The target was the photolyase/cryptochrome alpha/beta domain of cryptochrome DASH from Xenopus laevis. Its site combined beta strands with neighbouring helices and loops.

Target sequence: RVIICLLRNDLRLHDNEVLHWAHRNADQIVPLYCFDPRHYVGTHYFNFPKTGPHRLKFLLESVRDLRITLKKKGSNLLLRRGKPEEVIEDLVKQLGNVSAVTLHEEATKEETDVESAVKQACTRLGIKYQTFWGSTL

The binder began as this 119-residue nanobody: EVQLVESGGGVVQPGGSLRLSCAASGSISSIYNMYWYRQAAGIERELIATIGSDGSAEYVDSVKGRFTISRDNSENTMYLQMNSLRAEDTGLYYCAALIFTRRILGDYWGQGTLVTVSS

Predicted complex (target, then binder):
């Protein structure tokens, strides 16, 4: 059985309920981070300097550091570019034995929209949607 | 530990052919998608071909019709047959794969094999 762990703003690996629950309830796990391209499209109509590349660079460095930390703990981090719900659907179809997607709930409108889209994808795919309430930075 | 090793690169004249191989070894539970990327000097690494565990293949337009990706799941090996090579195909070719190592899924990369197309 495979469980996908969608990591978003989960900067804490200590006491991470998503990872802990996945390890207890699956034979194999997929720690996943999605770079959503909607957040990195700069505007070009006004020909002003966009600092998106600098923000993207800092994000990439942070995600790289998280992956390094996960690897030191005997885990890994799968990186994908795309909308989380679409990336997850593709992975479920590739792997064929995904039983659940798990993630921390977040309070912002943008993250609640992602949660709704992921939940809808899980319903279509017939897989469990498991969340934990937690503070993220 | 998983290791991907590319081979088959070299120098070839325009119009020529090369066959690249990528062999995966180590603590592998299963291999899903496998990929070929290439990187020319001064350019971003470009995905050029993908092959699923079922053998389904996809290509970018610039290589479609000239390159053929294939895999032998019993040997954990992927191939790229490159025909009608052009100068713009020169670059470092990397394989990558989506692999479960024990319990954890991740991406793995080779170190690359150099292809030079010159007269």
């Amino acid at each position: 059985r495979v469980i996908i762990c969608l990591l978003r703003n989960d900067l804490r690996l200590h006491d991470n309920e998503v990872l802990h629950w996945a390890h207890r309830n699956a034979d194999q796990i997929v720690p996943l981070y999605c770079f959503d391209p909607r957040h990195y499209v700069g505007t070009h109509y006004f020909n002003f300097p966009k600092t998106g590349p600098h923000r993207l660079k800092f994000l990439l460095e942070s995600v790289r550091d998280l992956r390094i930390t996960l690897k030191k703990k005997g885990s890994n981090l799968l990186l994908r570019r795309g909308k989380p719900e679409e990336v997850i659907e593709d992975l479920v179809k590739q792997l064929g034995n995904v039983s659940a997607v798990t993630l921390h709930e977040e309070a912002t409108k943008e993250e609640t929209d992602v949660e709704s889209a992921v939940k809808q994808a899980c319903t279509r795919l017939g897989i469990k949607y498991q969340t934990f309430w937690g503070s993220t930075l | 530990e998983v290791q991907l090793v590319e081979s088959g690169g070299g120098v070839v004249q325009p119009g020529g052919s090369l066959r690249l191989s990528c062999a995966a070894s180590g603590s592998i539970s299963s291999i899903y998608n496998m990929y070929w990327y290439r990187q020319a000097a001064g350019i971003e690494r470009e995905l050029i071909a993908t092959i699923g565990s079922d053998g389904s293949a996809e290509y970018v337009d610039s290589v479609k019709g000239r390159f053929t990706i294939s895999r032998d799941n019993s040997e954990n090996t992927m191939y790229l047959q490159m025909n009608s090579l052009r100068a713009e195909d020169t670059g470092l070719y990397y394989c990558a794969a989506l692999i479960f190592t024990r319990r954890i899924l991740g991406d793995y990369w080779g170190q690359g094999t150099l292809v030079t197309v010159s007269s």

All structures were generated by computation, and the effects on binding were predicted from them, not measured. Numbering runs sequentially along each chain, without an antibody scheme.

At the start, the binder's CDR3 lay along the target strand spanning Gln28 to Pro31, while CDR1 met the target's helical Gln94 and Leu95. Each trial was built on, and compared with, the best design so far, called the template.

Trial 1 made Arg102Ser + Ile104Gly + Gly106Leu in CDR3. The Arg102 backbone had hydrogen-bonded to target Gln28, Ile104 had rested against target Ile29, Pro31, Ser75 and Asn76, and Gly106 had grazed target Asn76 and Leu78. The predicted consequence was greatly weakened binding. No reliable pose emerged. Stripping away the isoleucine side chain or crowding the glycine position could have been responsible, but the mutations were not separated.

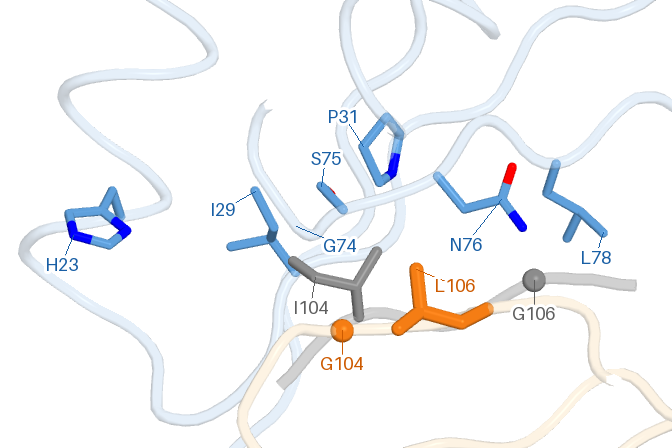
Ile104Gly + Gly106Leu near target Ile29, Pro31, Asn76 and Leu78, with old side chains gray, new ones orange and target residues blue. These views use one predicted model apiece and draw its polar contacts as dashes; the discussion ignores those that don't recur across predictions.

Trial 2 combined Tyr32Gly + Asn33Ser + Gly106Lys. In CDR1, Tyr32 had leaned on target Gln94 and Leu95, and Asn33 had hydrogen-bonded to that glutamine; Gly106 lay beside target Asn76 and Leu78. With these mutations applied, predicted binding went down sharply. The binder could not be placed with confidence, perhaps because CDR1 lost its hold or the lysine lacked room.

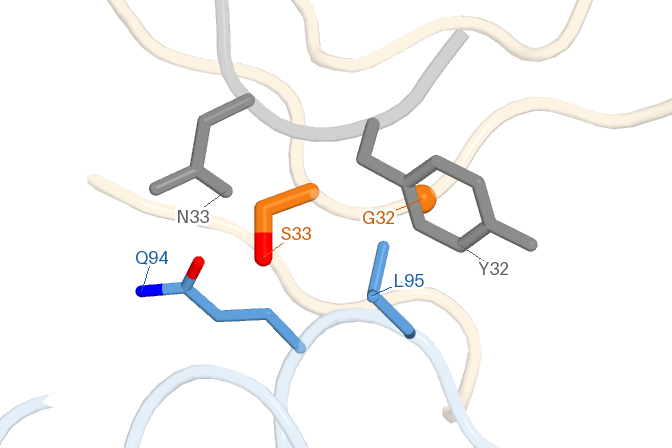
Tyr32Gly + Asn33Ser beside target Gln94 and Leu95.

Trial 3 tested Tyr32Leu alone, replacing the ring that touched target Gln94 and Leu95. As I read the prediction, this was a non-event for binding, and the template stayed. Leu32 reached only target Leu95, which binder Phe100 now also touched. The aromatic ring therefore seemed dispensable.

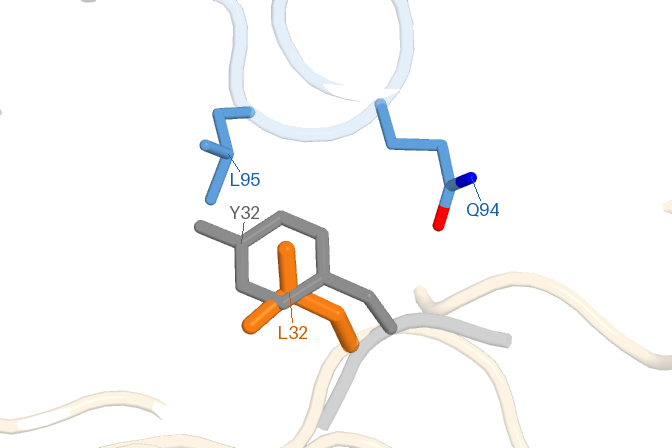
Tyr32Leu beside target Gln94 and Leu95.

Trial 4 introduced Ser29Asp in CDR1, where serine had only brushed target Gln28. The computed consequence was slightly strengthened binding, and this became the template. Asp29 remained just as peripheral. Elsewhere, binder Phe100 gained target Leu95 and binder Arg103 settled against target Gln28, while hydrogen bonds from binder Arg102 to that glutamine and from Arg103 to the target's His23 backbone disappeared. Any benefit may have been indirect.

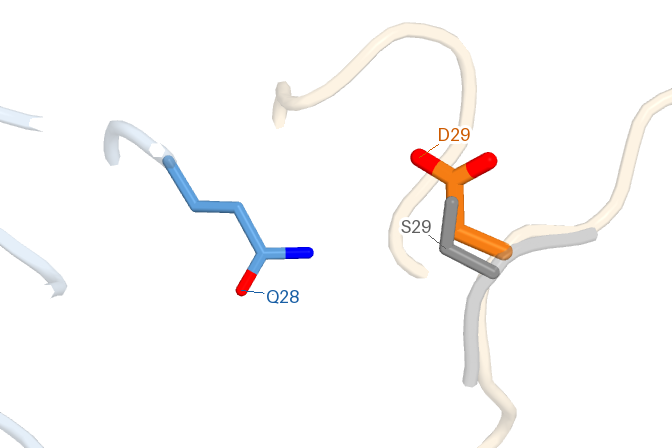
Ser29Asp next to target Gln28.

Trial 5 made Tyr32Met, again removing the ring from target Gln94 and Leu95. With methionine in place, expected binding stayed about flat, and the mutation was not kept. Met32 retained only target Leu95, suggesting that a flexible hydrophobic chain could stand in for tyrosine without improving on it.

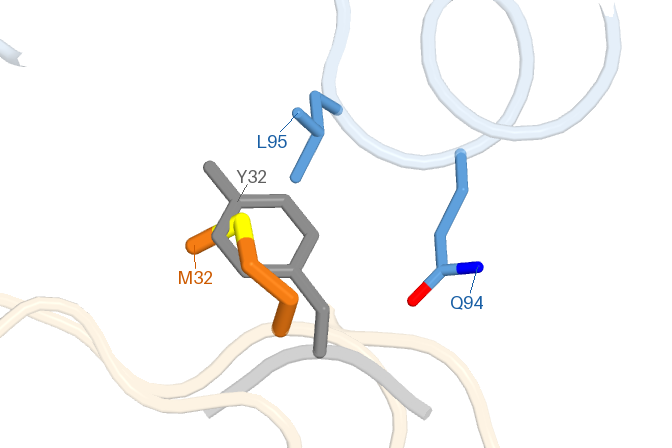
Tyr32Met facing target Gln94 and Leu95.

Trial 6 placed Ser56Ala in CDR2, at a position with no lasting target contact. I took the prediction as essentially neutral for binding, so serine remained. Alanine made no steady contact either, which probably explained why losing the hydroxyl mattered little.

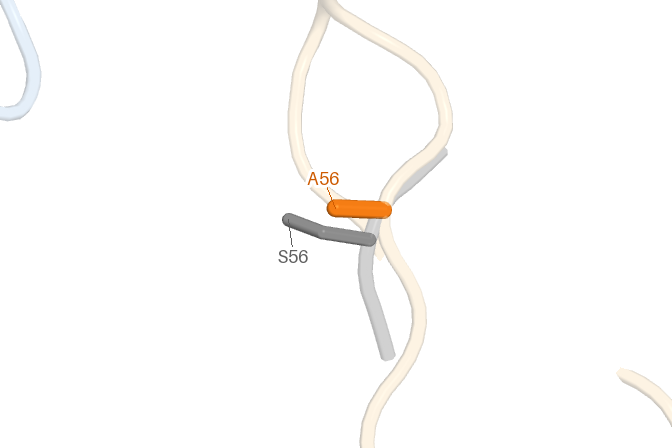
Ser56Ala, with no target residue near enough to draw.

Trial 7 made Leu98Phe, enlarging a CDR3 residue that had sat against target Leu78. The predicted consequence was weakened binding, and leucine was retained. Phe98 reached target Leu78, Leu91, Gln94 and Leu95, but the pose shifted and binder Phe100 lost target Val2, Val30 and Leu95. The larger ring apparently won its contacts at the expense of an existing hydrophobic anchor.

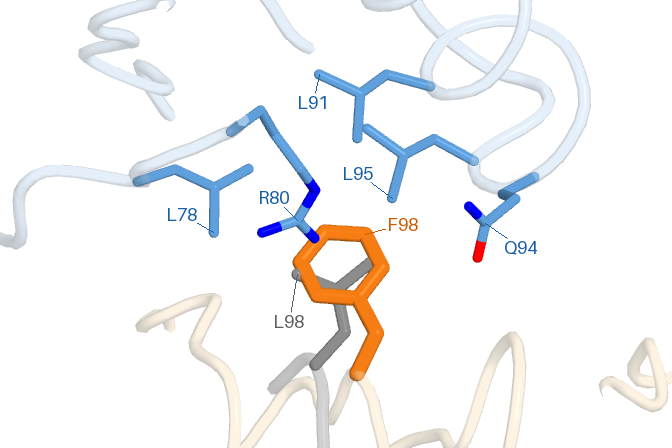
Leu98Phe among target Leu78, Arg80, Leu91, Gln94 and Leu95.

Trial 8 combined Tyr32Ile + Gly52Ser + Arg102Ser. Tyr32 had touched target Gln94 and Leu95, whereas Gly52 in CDR2 and Arg102 had no stable partner in this template. With the set applied, modelled binding went up, giving a new template. Ile32 held both helix residues, Ser52 made no steady contact, and Ser102 skimmed target Gly74. A compact, beta-branched isoleucine may have suited the helix surface, although no mutation could be credited alone.

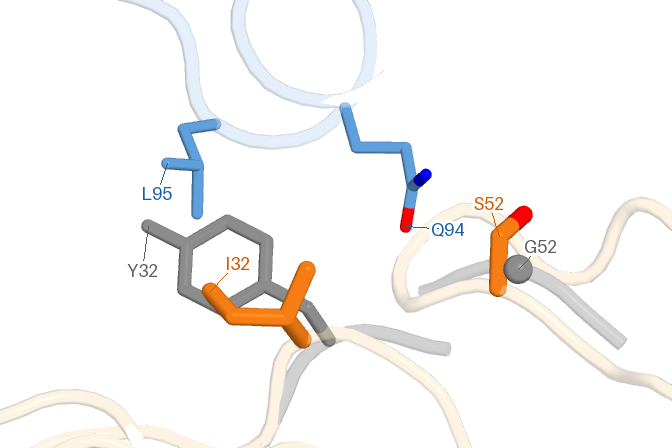
Tyr32Ile + Gly52Ser, shown with target Gln94 and Leu95.

Trial 9 paired Asp54Gly + Thr101Val, in CDR2 and CDR3 respectively; neither old residue had engaged the target consistently. To my eye, the prediction was a slight gain for binding, and both mutations entered the template. Neither new residue formed a lasting contact, so the interface offered no explanation.

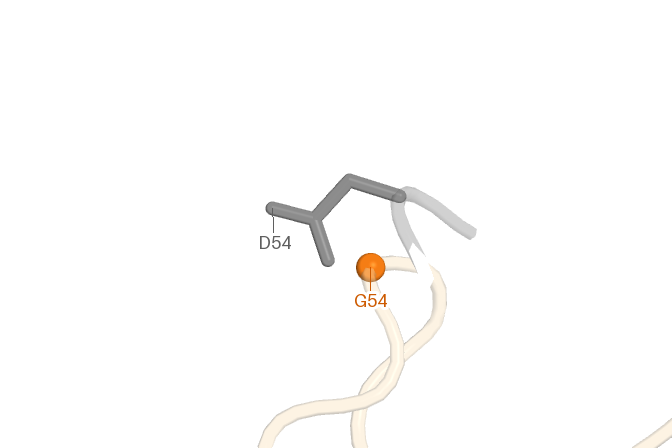
Asp54Gly, with no target residue within drawing distance.

Trial 10 tested Ile104Asn, where isoleucine had covered target Ile29, Pro31, Ser75 and Asn76. The computed consequence was roughly preserved binding, leaving the template unchanged. Asn104 kept its packing with target Ile29 and Ser75 and hydrogen-bonded to the latter. On this partly polar surface, the new bond plausibly offset the lost packing.

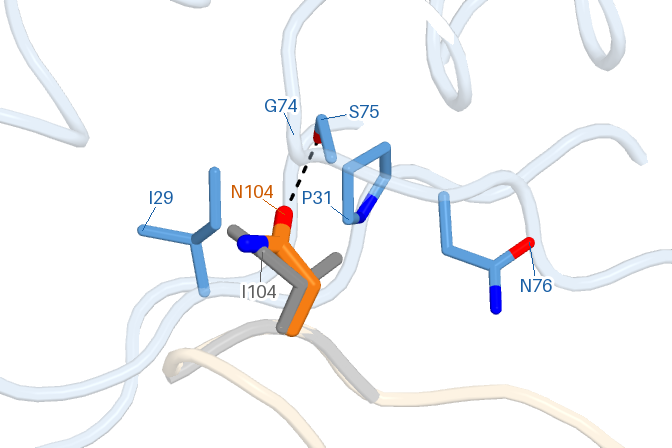
Ile104Asn against target Ile29, Pro31, Ser75 and Asn76.

Trial 11 made Ser102Arg + Ile104Asn. Ser102 had lightly touched target Gly74, and Ile104 had occupied its patch around target Ile29 and Ser75. With both applied, predicted binding stayed about level, and neither was adopted. Arg102 hydrogen-bonded to the target's Gly74 backbone, and Asn104 behaved as before. Set beside trial 10, this suggested that serine or arginine served about equally at binder position 102.

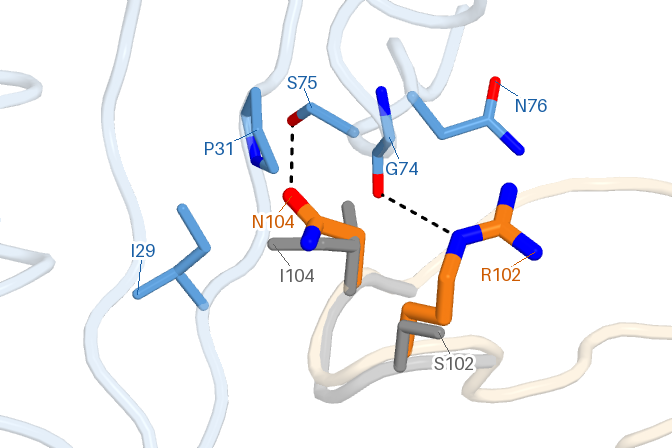
Ser102Arg + Ile104Asn near target Ile29, Gly74 and Ser75.

Trial 12 combined Phe100Leu + Ile104Thr + Asp107Glu in CDR3. Phe100 had spanned target Val2, Gln28, Val30 and Leu95, Ile104 had filled its usual patch, and Asp107 had touched target Leu78 while forming a salt bridge with target Arg80. I read the prediction as a large loss for binding, and the set was dropped. Thr104 and Glu107 kept their predecessors' partners, but Leu100 retained only target Gln28. Binder Ile32 also left the helix, and binder Leu98 left target Leu78. Removal of the broad aromatic ring was the likeliest cause, though it was not tested alone.

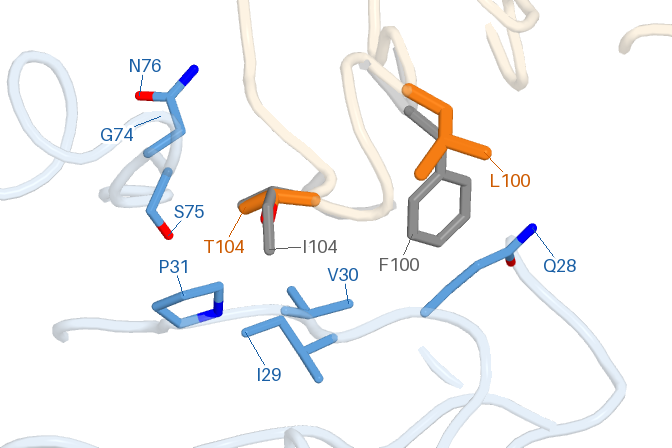
Phe100Leu + Ile104Thr with target Gln28, Ile29, Val30, Pro31 and Ser75.

Trial 13 made Ile32Leu, exchanging isomers at the contact with target Gln94 and Leu95. The predicted consequence was weakened binding, so isoleucine stayed. Leu32 lost target Gln94, binder Leu105 lost target Leu95, and binder Tyr108 lost its hydrogen bond to target Asn76. Giving up Gln94 had been harmless in trials 3 and 5, so the difference may have lain in how isoleucine's shape seated the wider interface.

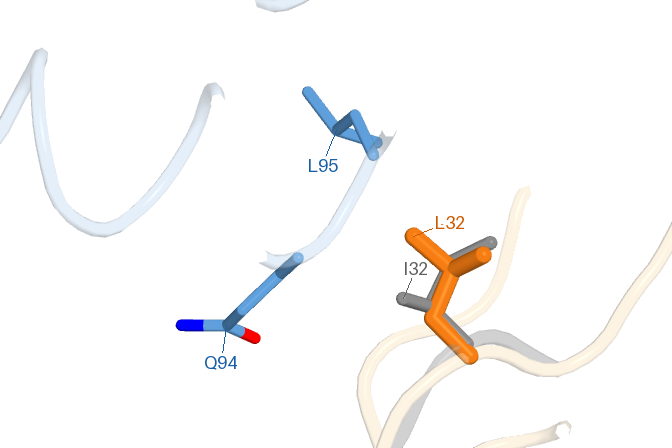
Ile32Leu beside target Gln94 and Leu95.

Trial 14 paired Arg103Asn + Gly106Arg. Arg103 had lain against target Asp27 and Gln28, its backbone hydrogen-bonded to that of target Ile29, and Gly106 had just reached target Asn76 and Leu78. With these applied, expected binding fell steeply, and the template stood. No trustworthy pose remained to inspect. Every set that enlarged Gly106 had ended this way, hinting at a need for glycine's small size or flexibility, but each included other mutations.

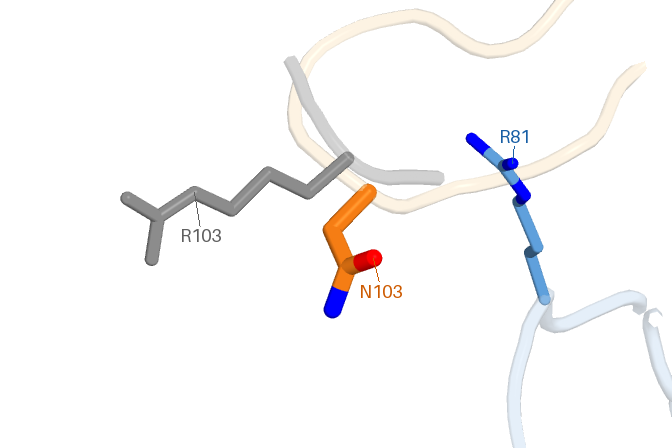
Arg103Asn near target Arg81, with the old binder laid onto the new pose.

The best design overall came from trial 9 and carried Ser29Asp + Tyr32Ile + Gly52Ser + Asp54Gly + Thr101Val + Arg102Ser. It was predicted to bind far better than the starting nanobody, with a confidently modelled interface.

Final sequence: EVQLVESGGGVVQPGGSLRLSCAASGSIDSIINMYWYRQAAGIERELIATISSGGSAEYVDSVKGRFTISRDNSENTMYLQMNSLRAEDTGLYYCAALIFVSRILGDYWGQGTLVTVSS

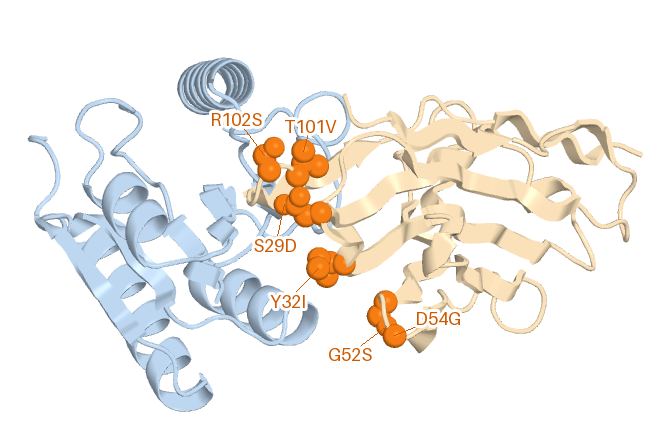
The whole final complex, with the target pale blue, the binder pale orange and side chains that differ from the start as orange spheres.

The predictions favored a binder whose CDR3 carried most of the interface, with the backbones of Arg103 and Leu105 paired to target Ile29. They favored aromatic Phe100 over the hydrophobic patch of target Val2, Val30 and Leu95, supported by binder Leu105, and a moderately sized Leu98 against target Leu78. Binder Asp107 supplied an acid for target Arg80, and binder Tyr108 a hydrogen bond to target Asn76. Binder position 104 accepted either hydrophobic isoleucine or hydrogen-bonding asparagine. In CDR1, isoleucine was preferred over leucine at position 32, with binder Asn33 and Tyr35 hydrogen-bonding to target Gln94.

The predictions argued against phenylalanine at binder position 98. Less certainly, because the evidence came from combined mutations, they also argued against shrinking Phe100 or Arg103, reducing position 32 or 104 to glycine, and putting a bulky side chain in place of Gly106.